Side-chain replacements in a minibinder against a bacterial lipocalin-like protein

The starting design, a helical minibinder of 85 residues, lay with its first two helices against the strands and loops of a bacterial lipocalin-like domain-containing protein. All structures and effects described here were computed, not measured.

Target sequence: MKWILALMAVSALTASAADISGNWKATAEGPNGAMERTFVFKVEGNKVTGESNSSMMGKSTISDGKVEGDTVTFTLNGKFGDQEVKLNYKGKINGNEIKFSSEMAGGGGGGAPIEWTAKKQ

Starting binder sequence: SLKEFFKNIFREILRRFKDHPKEREKYVKIVVEFLIEFGSGPEAPKAIREAFNELSEKDKKEFLEFLRKNAPSLYETIYAIVMSQ

Predicted structure:
């Protein structure tokens, strides 16, 4: 019994995939200084939910979020005035850092992907 | 469409500049962020130009004058895009 509990405890400690639940701050290079976007992620299994905040769009919501291995993908759904803004995110997780790329969803993409560096807060 | 997206973005930016004239640095930063995030792809300059040219003459004038007065370097970038073709 005691050694089985120890194995379960060790398995729990070592079986953790990159758990990105929590608060993250992402920055990207811009001509007028860094662009910033915050994320709150919640991971349940391989499903990711949460929200984001930026000065541009205020609060935006996450949909279709998934973590597989060290890769996270999701759609960010926000608004600017009455204009819906959808962004597709793909990230590579490395500990407390995620390298995101983002691009406009739908309509064949309007621009080159934006590169973000996110750090867990 | 990408044209309609930029057209709606320009209208909202203009509305915010009019509603909050003392916060011009904030809204200049937001315009820059939109251009970087949505305006950096190869199809964006054409869509931006077409969207701008579908604005009313009053809105075109107000947008360009606001940029020229409050964000001259951004004005130069936008002007180059909308007048290039």
């Amino acid at each position: 019994m005691k050694w089985i509990l120890a194995l379960m405890a060790v398995s729990a400690l070592t079986a953790s995939a990159a758990d990105i639940s929590g608060n993250w701050k992402a920055t990207a290079e811009g001509p007028n200084g860094a662009m910033e976007r915050t994320f709150v992620f919640k991971v349940e299994g391989n499903k990711v939910t949460g929200e984001s905040n930026s000065s541009m769009m205020g609060k935006s919501t996450i949909s279709d979020g998934k973590v597989e291995g060290d890769t996270v993908t999701f759609t960010l759904n926000g608004k600017f005035g009455d204009q819906e803004v959808k962004l597709n995110y793909k990230g590579k997780i490395n500990g407390n850092e995620i390298k995101f790329s983002s691009e406009m969803a739908g309509g064949g993409g309007g621009g080159a992907p934006i590169e973000w560096t996110a750090k867990k807060q | 469409s990408l044209k309609e997206f930029f057209k709606n973005i320009f209208r909202e930016i203009l509305r915010r500049f009019k509603d909050h004239p003392k916060e011009r640095e904030k809204y200049v930063k937001i315009v820059v962020e939109f251009l970087i995030e949505f305006g950096s792809g190869p199809e964006a300059p054409k869509a931006i130009r077409e969207a701008f040219n579908e604005l009313s003459e009053k809105d075109k004038k107000e947008f360009l004058e606001f940029l020229r007065k409050n964000a001259p370097s951004l004005y130069e970038t936008i002007y180059a895009i909308v007048m290039s073709q």

In the first helix, Ile9, Glu12, Ile13 and Arg16 gathered around the target's Phe80, while Leu2 and Phe5 covered its Met104. The second helix placed Ile30, Phe34 and Phe38 against the target's Met56, and Glu33 and Ile36 against its Met35. The binder's Glu37 formed a salt bridge with the target's Arg37. Each trial was built on and compared with the best design so far, termed the parent.

The first trial, E37A, gave a predicted loss. The binder's glutamate had paired with the target's Arg37 and rested against Leu87, whereas alanine only grazed Leu87, Met104 and Ile114. A lone methyl group was probably too small to fill this largely hydrophobic site.

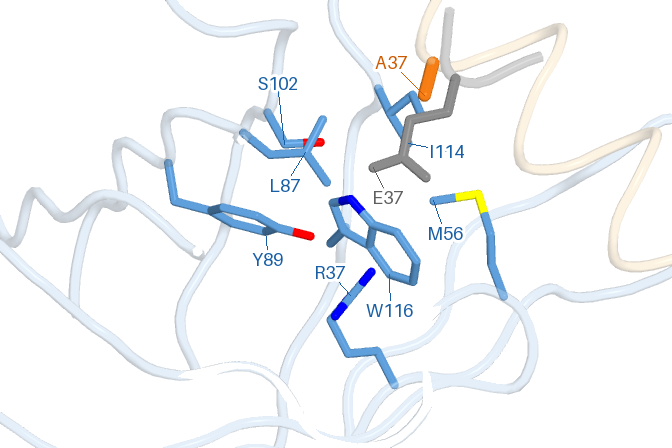
E37A near the target's Arg37, Leu87 and Ile114, with the old side chain gray, the new one orange and target residues blue. These views use one predicted model apiece and draw its polar contacts as dashes; the text counts only contacts that most of the models share.

R16K and V28T together were strongly disfavored by the calculation, which could not place the variant reliably. In the parent, Arg16 lay against the target's Phe80 and Val28 just brushed its Asn32. Lysine lacks the flat guanidinium group that can stack on an aromatic ring, a possible cause, although the two replacements were not separated.

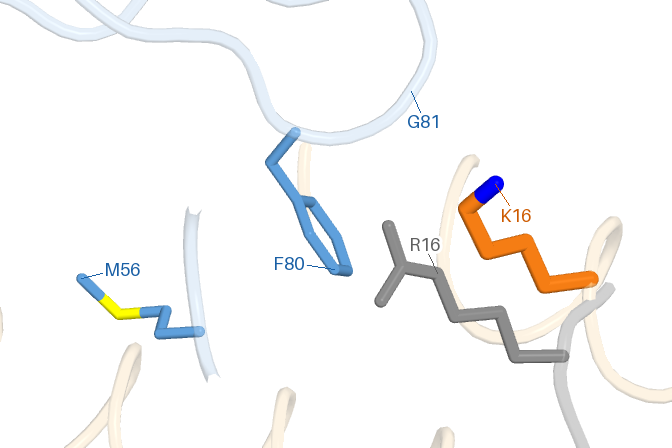
R16K beside the target's Met56, Phe80 and Gly81.

Combining I9L with E37R was predicted to diminish binding sharply, and no dependable pose emerged. Ile9 had contacted the target's Phe80 and Gln83, and Glu37 had paired with its Arg37. Setting one arginine opposite another may have caused repulsion or crowding, but the altered branching at binder position 9 could also have contributed.

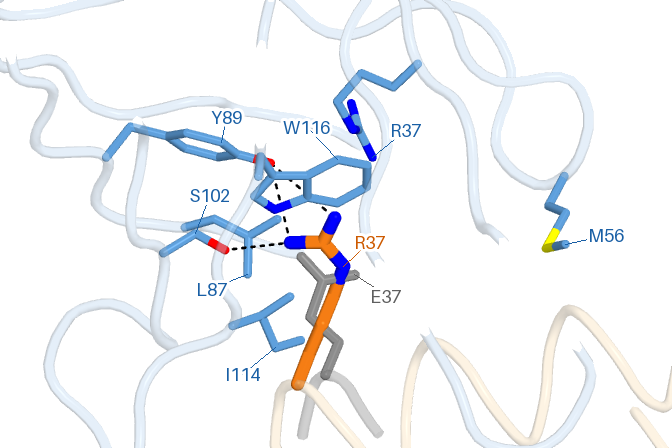
E37R near the target's Arg37, Leu87 and Trp116.

A71K produced a large predicted gain and became the parent. The alanine, in a binder loop, had made no consistent target contact, and lysine only skimmed the target's Asn32. Elsewhere, the binder's Lys29 settled against Ser55, and its Gly41 formed a hydrogen bond between backbones with the target's Gly110. The slight local contact did not explain the effect, which may have come from a reseating of the binder.

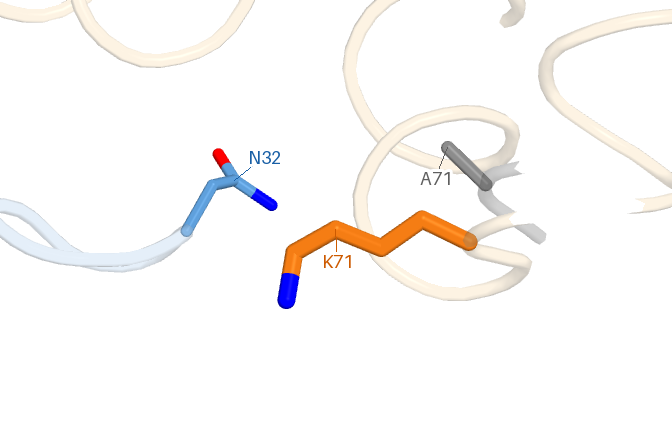
A71K beside the target's Asn32, with the earlier binder superposed on the variant's pose.

V32E left the prediction essentially unchanged and was not retained. Valine had sat against the target's Gly33, while glutamate made only glancing contact with Asn32. The binder's Glu37 gained contact with Met35, but Lys29 left Ser55 and Ser73 lost a backbone hydrogen bond to Asn32. Hydrophobic contact from binder position 32 thus appeared dispensable.

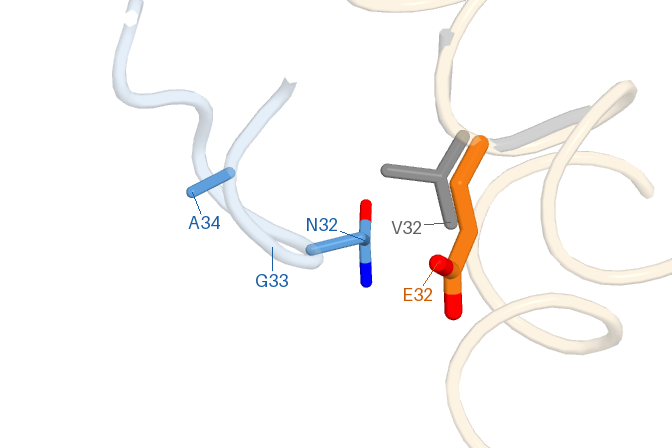
V32E next to the target's Asn32, Gly33 and Ala34.

With K71R, the calculation returned a large loss. Arginine, like lysine, hardly reached the target's Asn32. The binder's Val32 and Ile36 shifted from Gly33 and Ala34 toward Pro31, Lys29 left Ser55, and Phe34 met Phe80. Since both side chains are basic, positive charge alone could not account for the preference for lysine, and the bulkier arginine may have seated the binder differently.

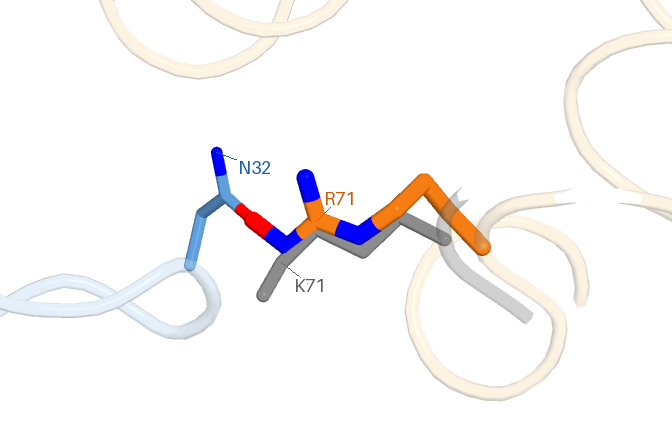
K71R beside the target's Asn32.

The pair E33V and P42I was heavily disfavored by the calculation and yielded no trustworthy complex. The binder's Glu33 had lain against the target's Met35, Ser55 and Met56, hydrogen bonding to the Ser55 side chain and the backbone of Ser55 and Met56. Pro42 had lightly met Gly110 and Gly111. Valine cannot form those side-chain bonds, and removing proline may have loosened the binder's loop, so either replacement could have been responsible.

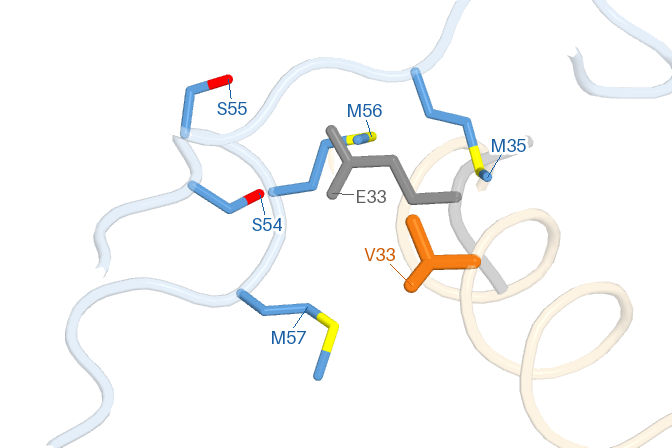
E33V near the target's Met35, Ser55 and Met56.

I36F with G41S made no appreciable predicted difference, and the parent stood. Isoleucine had covered the target's Gly30, Ala34 and Met35; phenylalanine gave up Ala34 but extended to Ala28, Ile114 and Trp116. Serine exchanged the glycine's backbone bond with Gly110 for a hydrogen bond to the backbone of Gly109. The binder's Lys29 and Ser73 lost their contacts with Ser55 and Asn32, perhaps offsetting any benefit from the larger ring.

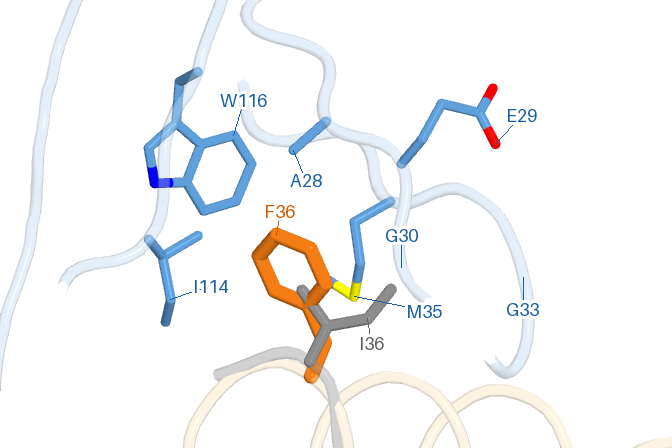
I36F among the target's Ala28, Gly30, Met35, Ile114 and Trp116.

E43Q was predicted to boost binding and was carried forward with A71K. At the start of the binder's third helix, glutamate had skirted the target's Gly108 and Gly110, and glutamine skirted Gly110 alone. The binder's Glu37 moved from Leu87 to Met35, and Gly41 lost its bond to Gly110. These contacts offered no clear explanation, though a neutral amide may suit the backbone carbonyls of a glycine-rich loop better than a negative charge does.

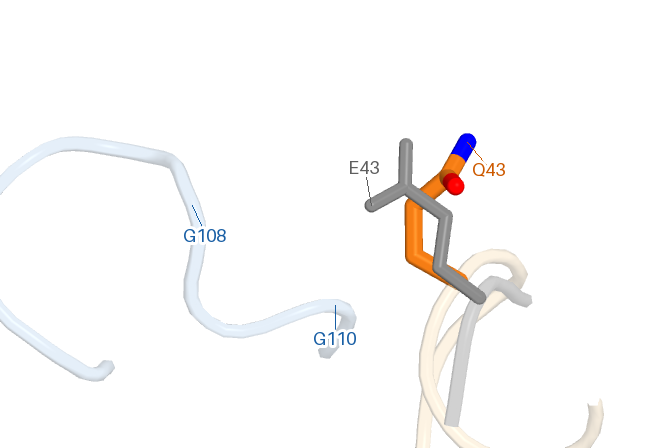
E43Q near the target's Gly108 and Gly110.

A predicted loss followed from P42T. Proline had been in marginal contact with the target's Gly110, and threonine was equally marginal along Gly109 to Gly111. The binder's Leu2 gained Met104 and Glu33 switched its bond from the backbone of Ser55 to the side chain, while Ile9 left Met56 and Lys29 left Ser55. Proline restricts the backbone, so its value plausibly lay in shaping the binder's loop.

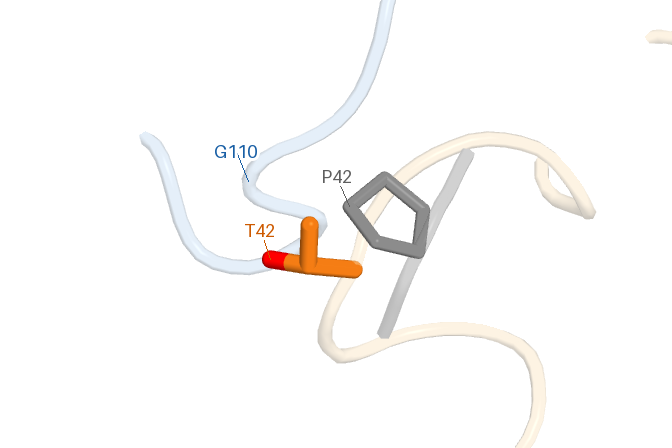
P42T beside the target's Gly110.

R16N on its own caused a large predicted loss, leaving the binder's position uncertain. Arginine had rested on the target's Phe80, which the short, neutral asparagine would be poorly suited to cover. Together with the earlier lysine-containing variant, this suggested that the site needed both the reach and the planar cation of arginine.

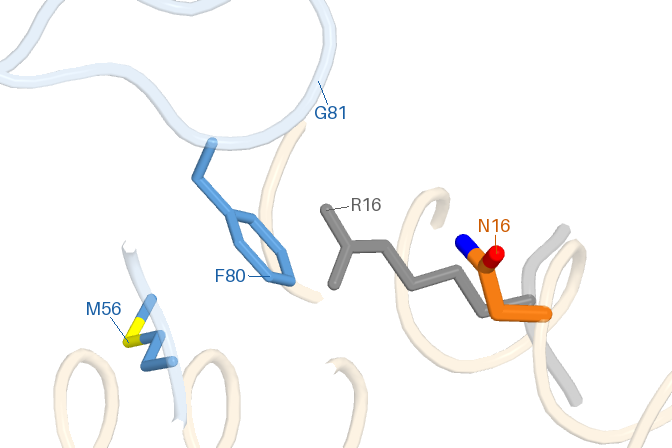
R16N near the target's Met56, Phe80 and Gly81, with the variant superposed on the parent's pose.

L2I and G41H were jointly favored by the calculation, and both entered the parent. Leucine had contacted the target's Gly108 and Gly109, whereas isoleucine contacted Gly108 and the hydrophobic Met104. Glycine had only bordered Gly110 to Ala112, but histidine leaned on Gly110 and hydrogen bonded to the backbone of Gly108. The binder's Phe6 gained Met104 and Ile30 gained Ser55, while Asn8 lost its bond to Gln83, Ile9 left Met56 and Lys29 no longer rested on Ser55. Better coverage of Met104 and the adjoining loop was a plausible cause, though neither replacement was tested alone.

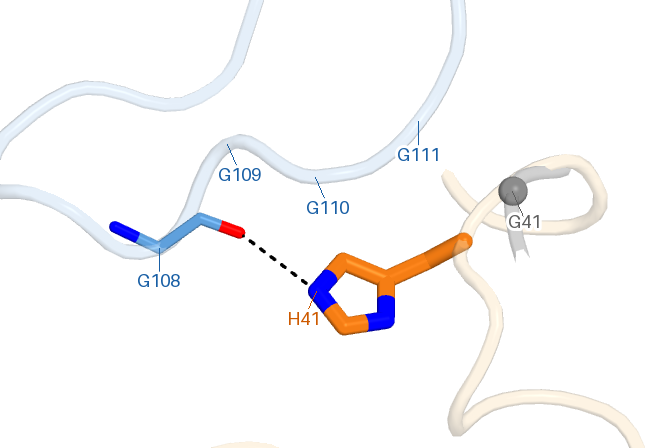
G41H along the target's Gly108 to Gly111, with the earlier binder superposed on the variant's pose.

E33D was neutral in the calculation and was set aside. The shorter aspartate stayed against the target's Met35 and contacted Met56, but lacked the glutamate's hydrogen bonds to Ser55 and the Met56 backbone. The binder's Lys29 moved its hydrogen bond from Ser55 to the backbone of Ala34, and Phe38 reached Met56. The glutamate's bonds were therefore apparently not essential when an acidic residue remained.

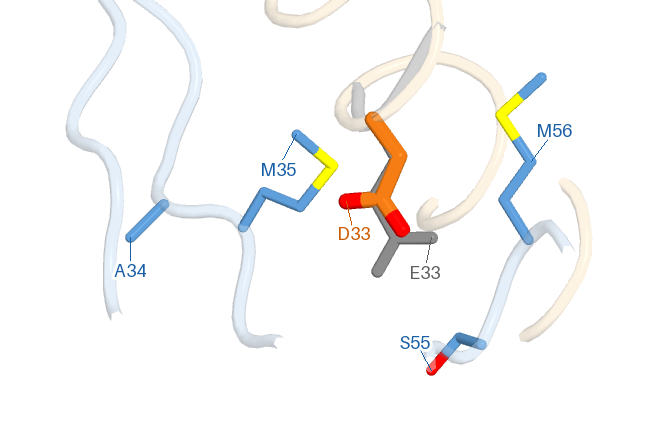
E33D among the target's Ala34, Met35, Ser55 and Met56.

Introducing F6V and F34A together was predicted to diminish binding. Phe6 had reached the target's Met104, while valine kept no lasting contact. At binder position 34, alanine sat closer against Met56 than phenylalanine had, and Phe38 also came to touch Met56. Lost coverage of Met104 may have mattered, as may the removal of two rings that could support the binder's own fold.

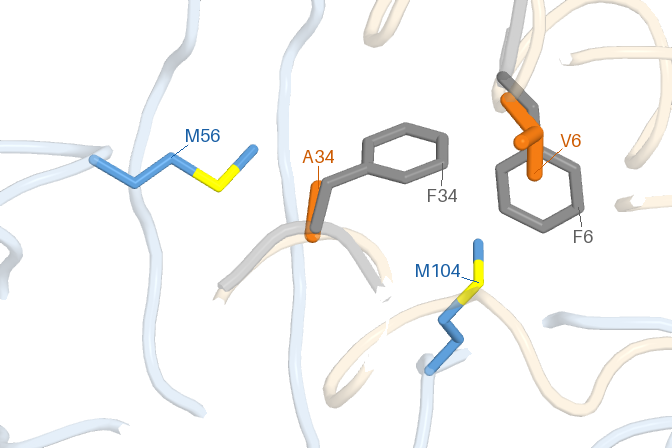
F6V and F34A with the target's Met104 and Met56.

For E37L, the predicted effect was negligible, and glutamate was kept. Leucine preserved the contact with the target's Met35 but could not form the salt bridge to Arg37. Set beside the alanine result, obtained on an earlier parent, this implied that filling the site mattered more than pairing the charge.

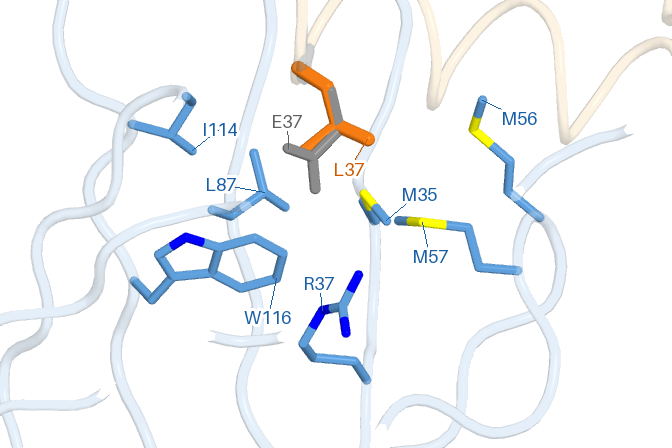
E37L among the target's Met35, Arg37, Leu87 and Trp116.

S40D brought neither a predicted gain nor a loss, so the parent remained. The binder's loop serine had hydrogen bonded to the backbone of the target's Ala112, whereas aspartate only brushed Gly111 and Ala112, and Ile2 drew away from Gly108. That hydrogen bond seemed to contribute little, perhaps because water can satisfy an exposed backbone equally well.

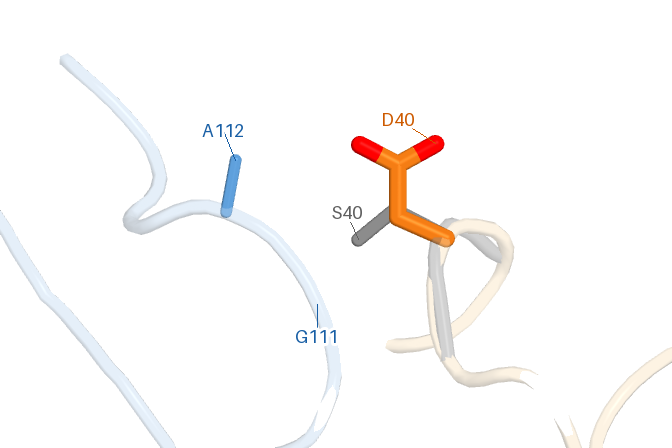
S40D beside the target's Gly111 and Ala112.

I30T scarcely altered the predicted binding and was not adopted. Threonine kept the isoleucine's contacts with the target's Met56 and Phe80 but not with Ser55. The binder's Glu33 gained contact with Met56, while Ile2 left Gly108 and Lys29 lost its bond to Ser55. Being branched like isoleucine, threonine probably preserved enough of the nonpolar surface.

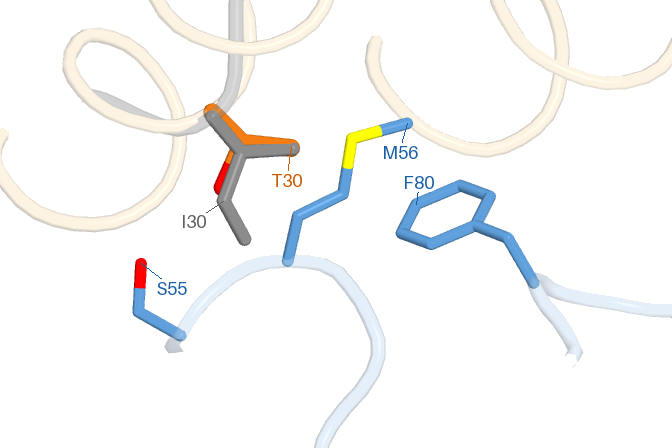
I30T near the target's Ser55, Met56 and Phe80.

The best design overall carried L2I, G41H, E43Q and A71K. It was strongly favored over the start by the calculation, and its interface was predicted with confidence.

Final binder sequence: SIKEFFKNIFREILRRFKDHPKEREKYVKIVVEFLIEFGSHPQAPKAIREAFNELSEKDKKEFLEFLRKNKPSLYETIYAIVMSQ

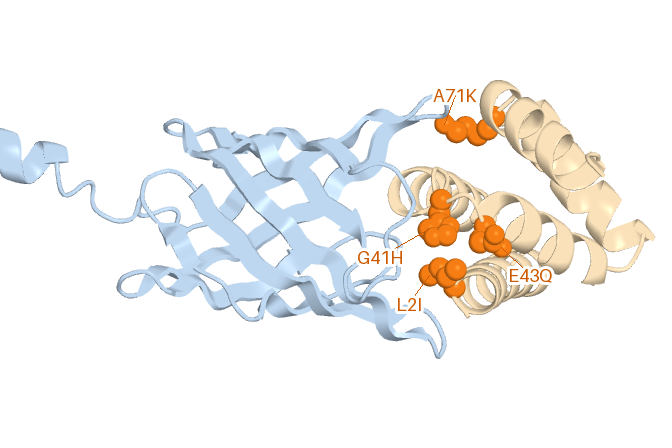
The whole final complex, with the target pale blue, the binder pale orange and side chains that differ from the start shown as orange spheres.

Taken together, the predictions favored a binder that covered the target's exposed hydrophobic residues and engaged the loops on either side. The target's Phe80 called for Arg16, alongside the nonpolar Ile9 and Ile13, and its Met104 was covered by Ile2, Phe5, Phe6 and Phe38. Near the target's Met35 and Ser55, binder position 33 accepted either acidic residue, and position 37 needed a side chain of moderate size, glutamate or leucine. The target's glycine-rich loop was best met by Pro42, a neutral Gln43 and His41, the last supported only together with Ile2. At the target's Asn32, the preference was for Lys71, which in the final model bonded to that residue's backbone, with Ser73, Leu74 and Thr77 also in contact. Binder positions 30, 32, 36 and 40 tolerated the alternatives tried. The predictions argued against asparagine at 16, alanine at 37, threonine at 42, and arginine or alanine at 71. On the weaker evidence of paired replacements, they also argued against lysine at 16, valine at 33, arginine at 37, and shrinking Phe6 and Phe34 together.